# Designing a nanobody against a Bacillales zinc-binding dehydrogenase

Target, a zinc-binding dehydrogenase from Bacillales: MPLADYTKSAAFSVSGLTAWHMVNQIEVKAGETVMVIGANGGVGSLNVQIAANVFGAEVIAIVGDLEEERRMKELGASHVLSYKSDNLAEEILQVNGEVIDSVLDVVGDALFATSIHVLKKGGKFCISGSAGGQKTQLDFRTVYLKHITIYGSVLGTREEFKQMITAISEGKISPVIDKTFPLEKAREAQQYFKEKGKFGKIILLPEEGDTEFFSYSSPSD

Starting nanobody, numbered sequentially along the chain: EVQLVESGGGLVQPGGSLRLSCAASGRIISILAMGWYRQAPGKGRELVAGIHVYLDKTGYADSVKGRFTISRDNAKNTLYLQMNSLRPEDTAVYYCAFLVAIERGGGPRAKDYWGQGTLVTVSS

Predicted structure:
Amino acid sequence: MPLADYTKSAAFSVSGLTAWHMVNQIEVKAGETVMVIGANGGVGSLNVQIAANVFGAEVIAIVGDLEEERRMKELGASHVLSYKSDNLAEEILQVNGEVIDSVLDVVGDALFATSIHVLKKGGKFCISGSAGGQKTQLDFRTVYLKHITIYGSVLGTREEFKQMITAISEGKISPVIDKTFPLEKAREAQQYFKEKGKFGKIILLPEEGDTEFFSYSSPSD
Amino acid sequence: EVQLVESGGGLVQPGGSLRLSCAASGRIISILAMGWYRQAPGKGRELVAGIHVYLDKTGYADSVKGRFTISRDNAKNTLYLQMNSLRPEDTAVYYCAFLVAIERGGGPRAKDYWGQGTLVTVSS
């Protein structure tokens, strides 16, 4: 199915738009320290790229497996830590002391208490995903004594979609995360345009038509 | 779960008109794209017309440009296809498809949904 052929591209659009909106919500500034939880996932990996490469943040990526460290650093992370550590909160604080400006989270319960603990006074927390638990205990005294702001987020605006497409075209974020992906996607995108014509491009691609990064979506077969 | 129901198909003579409707129901966070597809007997399914919501763009297959018009009613989550100057080659089962964002606890993701199809027959 032609729409099914864009399933991977559509999944990227949802993850990318969600990740962009999360970064906007916490109002990341250049030089701030942003912790990204679930950094090896779809939204999380885009959180890393957007925060680091578009907004100039120092990114601490939290992953399940430290074998991801090279990949996370290639995406723009400054530091990579594992949530499997018995000492995670202490490791986070050793990176920047107690100055974690913001947290971007797609995990939920499992790391919520750690996030609130390591955030600075006035820090910001944004969540869009709960793979590690949908419900959690919230320590209200810690939240209000630290002046923490908690945002919920899902998807984003049409303007944020355009900003995401521009950042892709400028090479600041990549829809391809490993080395073999860009070459295969470029060939697949070229073949897809030849077979589907301009109609498919208008339906699923950015307005400008020369957005090979966004159009890298594979046929579903 | 999201369900799509097409209506408006039927038998029409060459040069005639039909209007297809596709009503979406169920839990939808956001609609990303919508389209009409058709499948003639013994042929593959082809995209006829579509709307890209975030780009605010519409597009048509070359074979239907100037004859078909896609539109939507945002308030009703309903997609339309106005088919004018119908030809025998337009005979097919017409399917609507929505690409939507859904959420089931693990974060939002895109998923496509398809209607059951409505038959359009253009014949003398």

All structures and binding effects described here were computed, not measured.

## The CDR loops and the target's helices

The first step changed the binder's CDR3 with A110→P and K111→A. Provided both were present, its hold on the target was predicted to loosen sharply. A110 had only grazed target A10, A11 and V14, and K111 had no steady partner. Proline restricts the backbone and may have disturbed this loop, but the variant had no reliable pose to confirm that.

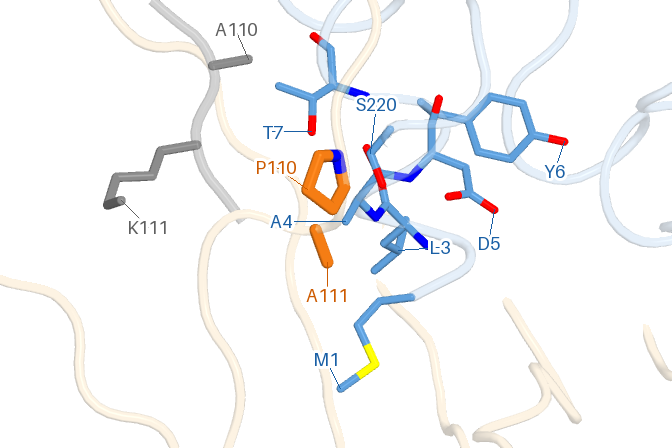
A110→P and K111→A laid onto the earlier pose near target L3, Y6 and T7, with old side chains gray, new ones orange and target residues blue. In every panel, a dashed line is a polar contact in that particular model; a bond that most other predictions lack is treated as absent in the text.

Next came L32→F in CDR1 and G59→Y in CDR2. The pair appeared highly detrimental to predicted binding. The binder's L32 had rested on target V14, while G59 brushed target F199. Both replacements brought in aromatic rings, so crowding was a possible cause, though no credible pose emerged.

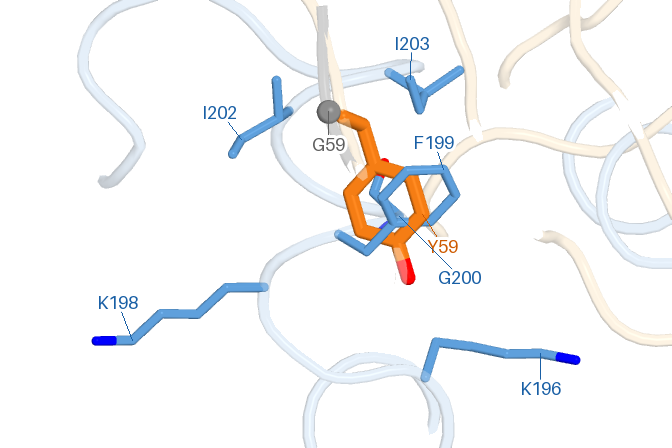
G59→Y laid onto the earlier pose, near target K198, F199 and G200.

With P108→G and D112→V in place, the binder was predicted to underperform the parent sequence. In CDR3, P108 had nestled against target V14, T18 and V154, whereas D112 made no lasting contact. Glycine offers neither proline's nonpolar ring nor its stiffness, which may explain the decline. The variant's position on the target was uncertain.

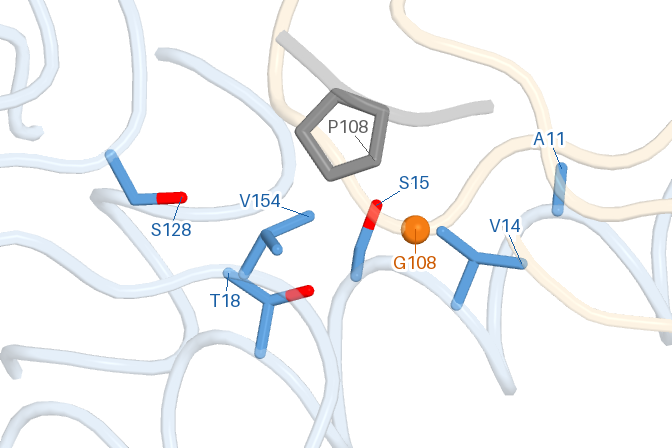
P108→G laid onto the earlier pose, near target V14, T18 and V154.

## CDR2 and the surface around target R158 and F161

Step four combined G50→N and L55→P in CDR2 with G105→T in CDR3. In a word, the prediction was worse, and by a lot. The binder's L55 had packed against target F161 and P206, G105 had formed backbone hydrogen bonds with target S130, and G50 had skimmed target F199. All three changes altered backbone freedom, and without a dependable pose none could be singled out.

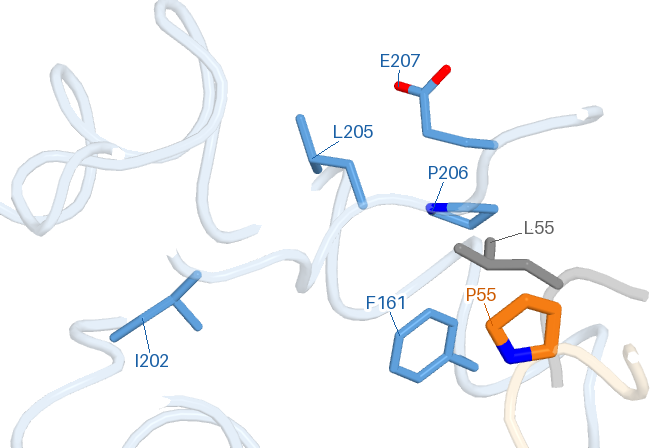
L55→P with target F161, L205 and P206.

When Y54→R and P108→L went into the binder, predicted affinity fell. In CDR2, Y54 had lain against target L17, R158 and F161. Arginine would put a positive charge beside target R158 in place of an aromatic ring, while leucine would reshape the contact P108 had made with target V14, T18 and V154. Either could have hurt, and the model found no convincing placement.

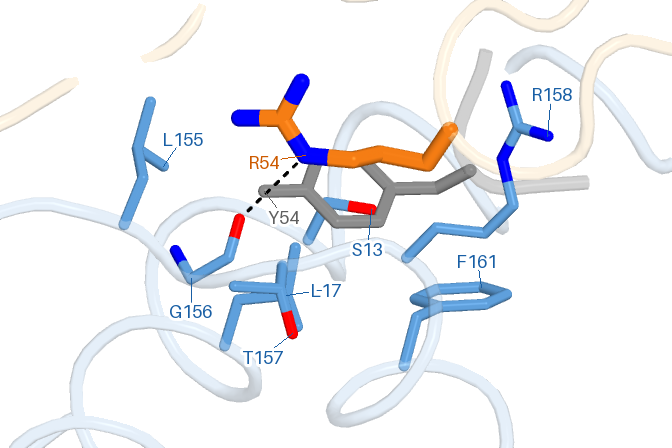
Y54→R with target L17, R158 and F161.

The L55→K, D56→V variant was computed to be a much weaker binder than the parent sequence. The binder's D56 had formed a salt bridge with target R158, which valine cannot do, and lysine put a charge where L55 had met nonpolar target F161 and P206. This pose was also unresolved, but both changes looked chemically mismatched to that surface.

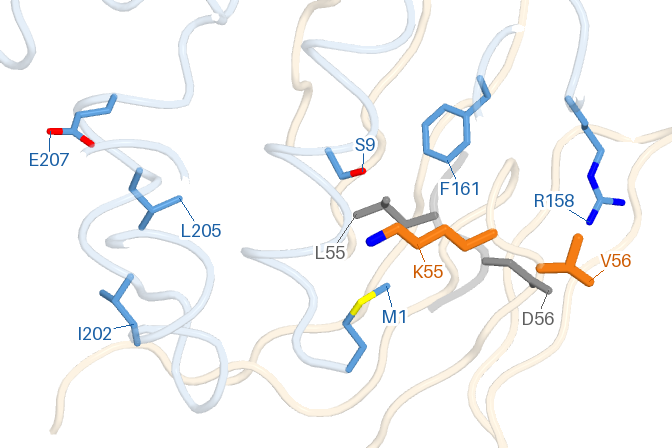
L55→K and D56→V with target R158 and F161.

## Around target A10, V14 and L155

Step seven made S30→G in CDR1, plus E103→D and R109→V in CDR3. Provided all three were present, the binder's hold was predicted to tighten, and they were carried into the parent sequence. The pose shifted, yet position 30 still only grazed target L155, position 109 still grazed target V14, and position 103 had no steady partner. These contacts did not explain the gain.

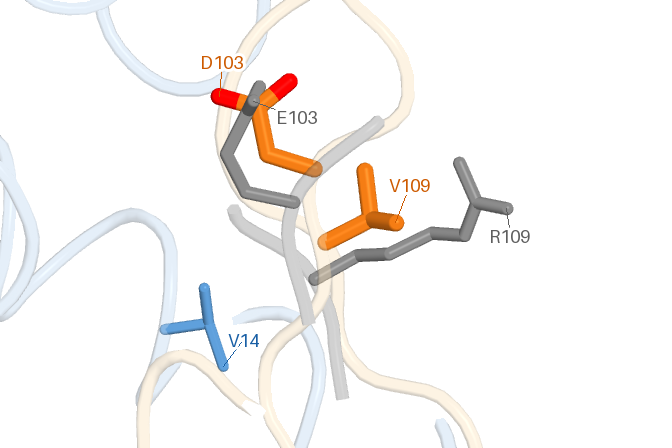
R109→V and E103→D with target V14.

H52→E and D56→W in CDR2, together with A110→Y in CDR3, appeared detrimental to predicted binding. The binder's Y110 reached beyond target A10 to T7 and A11, and hydrogen-bonded to the T7 backbone. However, position 52 traded target F161 for L204, and W56 lay against target R158 without the salt bridge. Binder L32 also lost target V14 as the pose shifted. The losses seemingly outweighed the tyrosine's additions.

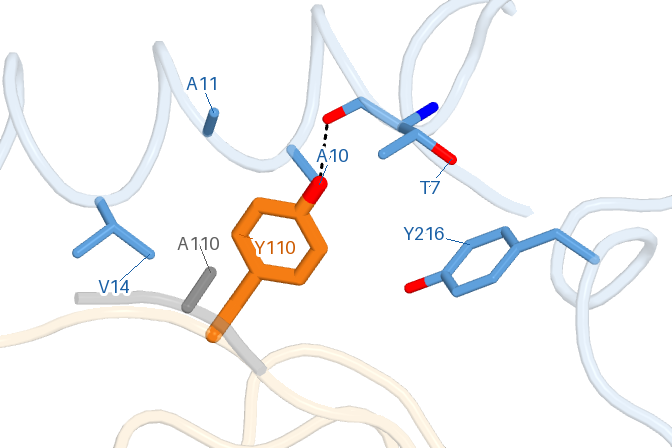
A110→Y with target T7, A10 and A11.

With G50→M and L99→M in place, the binder appeared to match the parent sequence in the model, so neither change was kept. In CDR2, M50 reached target L3 and Y6 where glycine had no steady contact. In CDR3, M99 kept target A10 and added A11. Flexible methionines suit such nonpolar surfaces, but the binder adopted a different pose, and the added packing brought no net benefit.

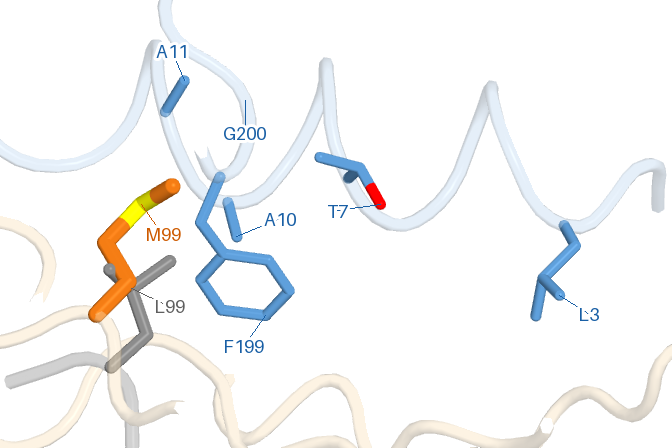
L99→M with target T7, A10 and A11.

Step ten paired L32→Q with G105→L. The one-word prediction was worse. In a different pose, the binder's polar Q32 sat on target L155, where leucine had sat on V14. L105 merely brushed target A131, giving up glycine's backbone hydrogen bond to target S130. Losing either the nonpolar match or that bond could have been responsible.

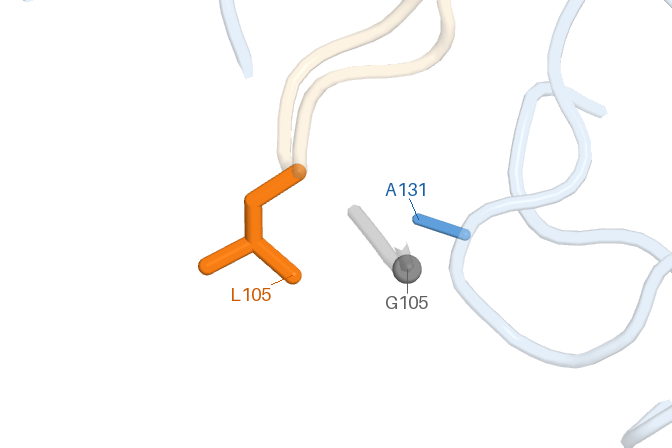
G105→L near target A131, with the old binder laid onto the new pose.

## CDR2 at the target's G156 loop

When Y54→N, L55→P and the CDR3 change A97→T were introduced, predicted affinity fell steeply, leaving no trustworthy pose. By now the binder's Y54 packed against target L17, T157, R158 and F161 and hydrogen-bonded to the backbone of target G156. Asparagine is probably too short to do both jobs. L55 had also covered target F161, while A97 had no regular contact, so the CDR2 changes were the likelier culprits.

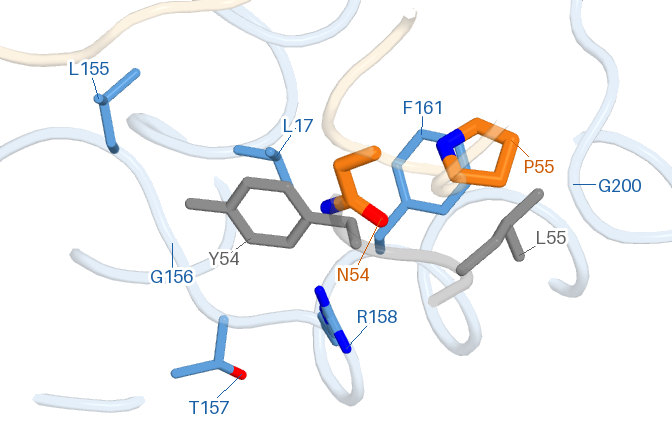
Y54→N and L55→P with target L17, G156, R158 and F161.

## CDR3, the target's helices and its S130 loop

The D103→E, A110→P, K111→A variant was predicted to bind about as well as the parent sequence and was not kept. With a shift in pose, the binder's P110 touched target A10, A11 and V14, where alanine had packed only on A10. Positions 103 and 111 still lacked steady partners. The proline and alanine pair from step one was tolerated here, suggesting that its effect depended on the surrounding sequence, which now included G30 and V109.

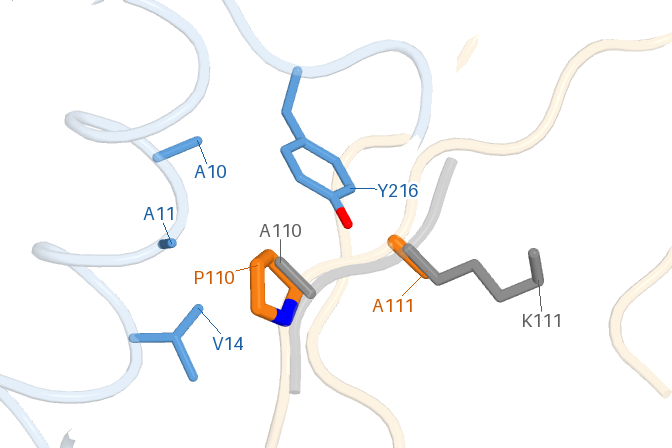
A110→P and K111→A with target A10, A11 and V14.

Step thirteen tried G106→H with K111→A. Provided both were present, the hold on the target was expected to tighten, and both joined the parent sequence. The binder's G106 had only skimmed target G129. After a shift in pose, H106 packed against target A131 and made a backbone-to-backbone hydrogen bond with target S130, while binder G105 gained a backbone bond to target Q134. Position 111 still had no steady contact, so histidine was the more plausible contributor, though it was not tested alone.

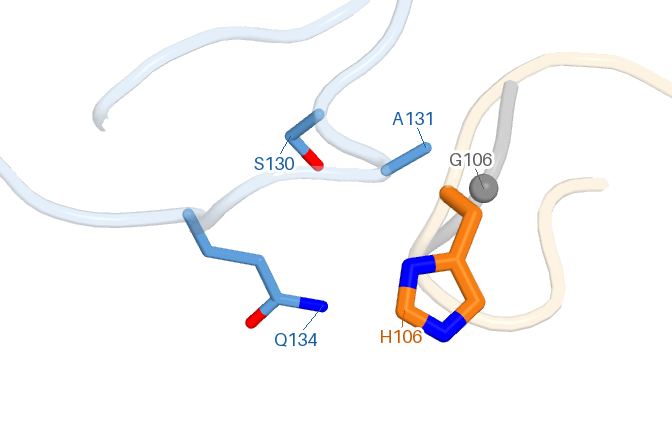
G106→H with target S130, A131 and Q134.

I29→E in CDR1 and P108→V in CDR3 appeared severely detrimental to computed binding. The binder's I29 had packed on target V154 and L155, a greasy patch poorly suited to a charge, and E29 found no stable contact. V108 kept target V14 and V154 but lost T18. The pose also moved, separating binder D56 from target R158, salt bridge included, and binder A101 from target V14.

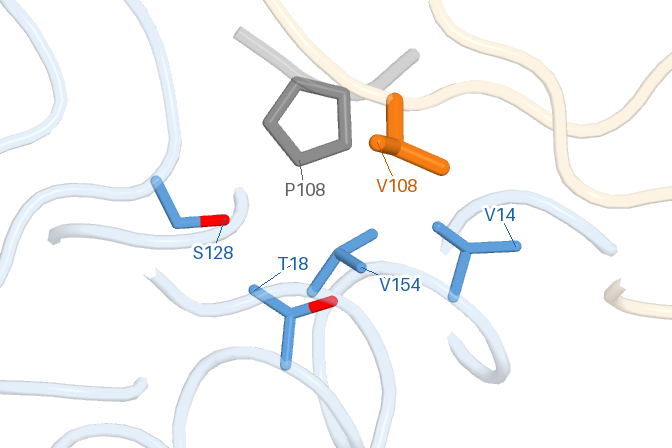
P108→V with target V14, T18 and V154.

With A110→P and D112→E in place, the modelled binder roughly matched the parent sequence, which stayed as it was. Position 110 moved from target A10 and A11 to A11 and V14. The binder's D112 had come to pack on target L3 and hydrogen-bond to T7, but E112 did neither. The shifted pose also broke binder H106's backbone bond to target S130. The contacts did not explain why these losses cost so little.

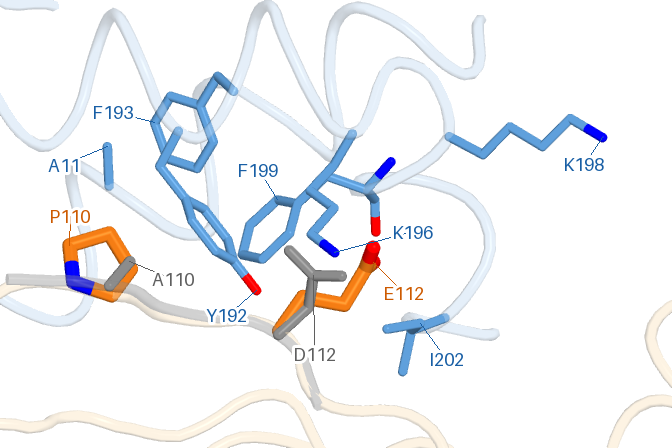
A110→P and D112→E near target A11 and F199, with the old binder laid onto the new pose.

Step sixteen combined R104→D with D112→E. In a word, the prediction was better, and both changes were carried forward. The pose shifted and the binder's E112 again gave up target L3 and T7, while neither residue at position 104 had a steady partner. Direct contacts therefore offered no explanation. A more negative CDR3 may have altered the loop's shape or its longer-range electrostatics.

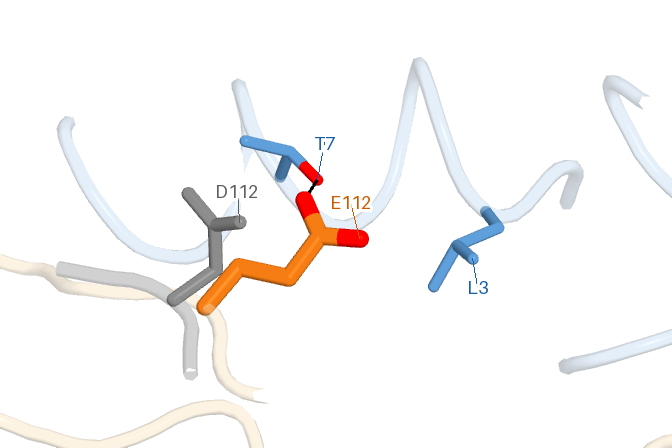
D112→E with target L3 and T7.

When K57→S in CDR2 and G105→T in CDR3 were added, predicted affinity fell. Binder position 57 had no persistent contact before or after. T105 formed backbone-to-backbone hydrogen bonds with target S130 and A131, replacing glycine's bond to target Q134, but binder H106 lost its own bond to S130 as the pose moved. Branched threonine may have forced a less favorable loop shape, despite the new bonds.

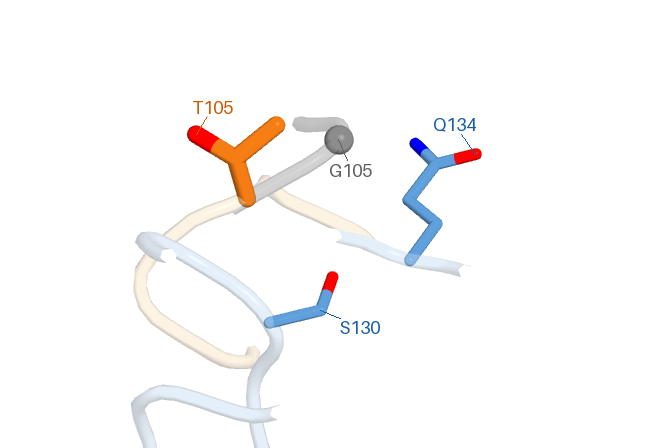
G105→T near target S130 and Q134, with the old binder laid onto the new pose.

## The whole interface

The best design came from step sixteen and carried S30→G, E103→D, R104→D, G106→H, R109→V, K111→A and D112→E. It was predicted to bind far better than the starting nanobody, with moderate confidence in the modelled interface.

Final nanobody: EVQLVESGGGLVQPGGSLRLSCAASGRIIGILAMGWYRQAPGKGRELVAGIHVYLDKTGYADSVKGRFTISRDNAKNTLYLQMNSLRPEDTAVYYCAFLVAIDDGHGPVAAEYWGQGTLVTVSS

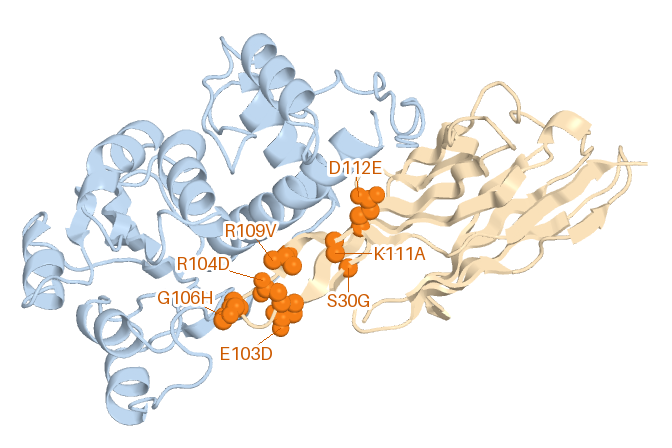
The final complex, with the target pale blue, the binder pale orange and side chains that differ from the start shown as orange spheres.

## What this target wants from a binder

The predictions favor nonpolar side chains on the target's helical face and its V154 and L155 loop. Binder I29 covered that loop, with L32, L99, A101, P108 and A110 spread over target A10, A11, V14, T18, V154 and L155. Binder A33 and framework Y37 and L47 added contacts with target Y6, L3 and F214, respectively.

In CDR2, they favor H52, Y54 and L55 against target F161, with the tyrosine also bonding to the target's G156 backbone, and acidic D56 opposite target R158. At the target's S130 loop, they favor binder G105 followed by H106, both hydrogen-bonding through the backbone.

The changes to avoid are charges at binder positions 29, 54 and 55, proline at 55, loss of the acid at 56, and replacement of L32, G105 or P108. Every variant with one of these was predicted to bind less well, though always alongside other changes. Each gain also removed a positive charge from CDR3, at 104, 109 or 111. That is only a tentative preference, since K111→A appeared in neutral and losing variants too.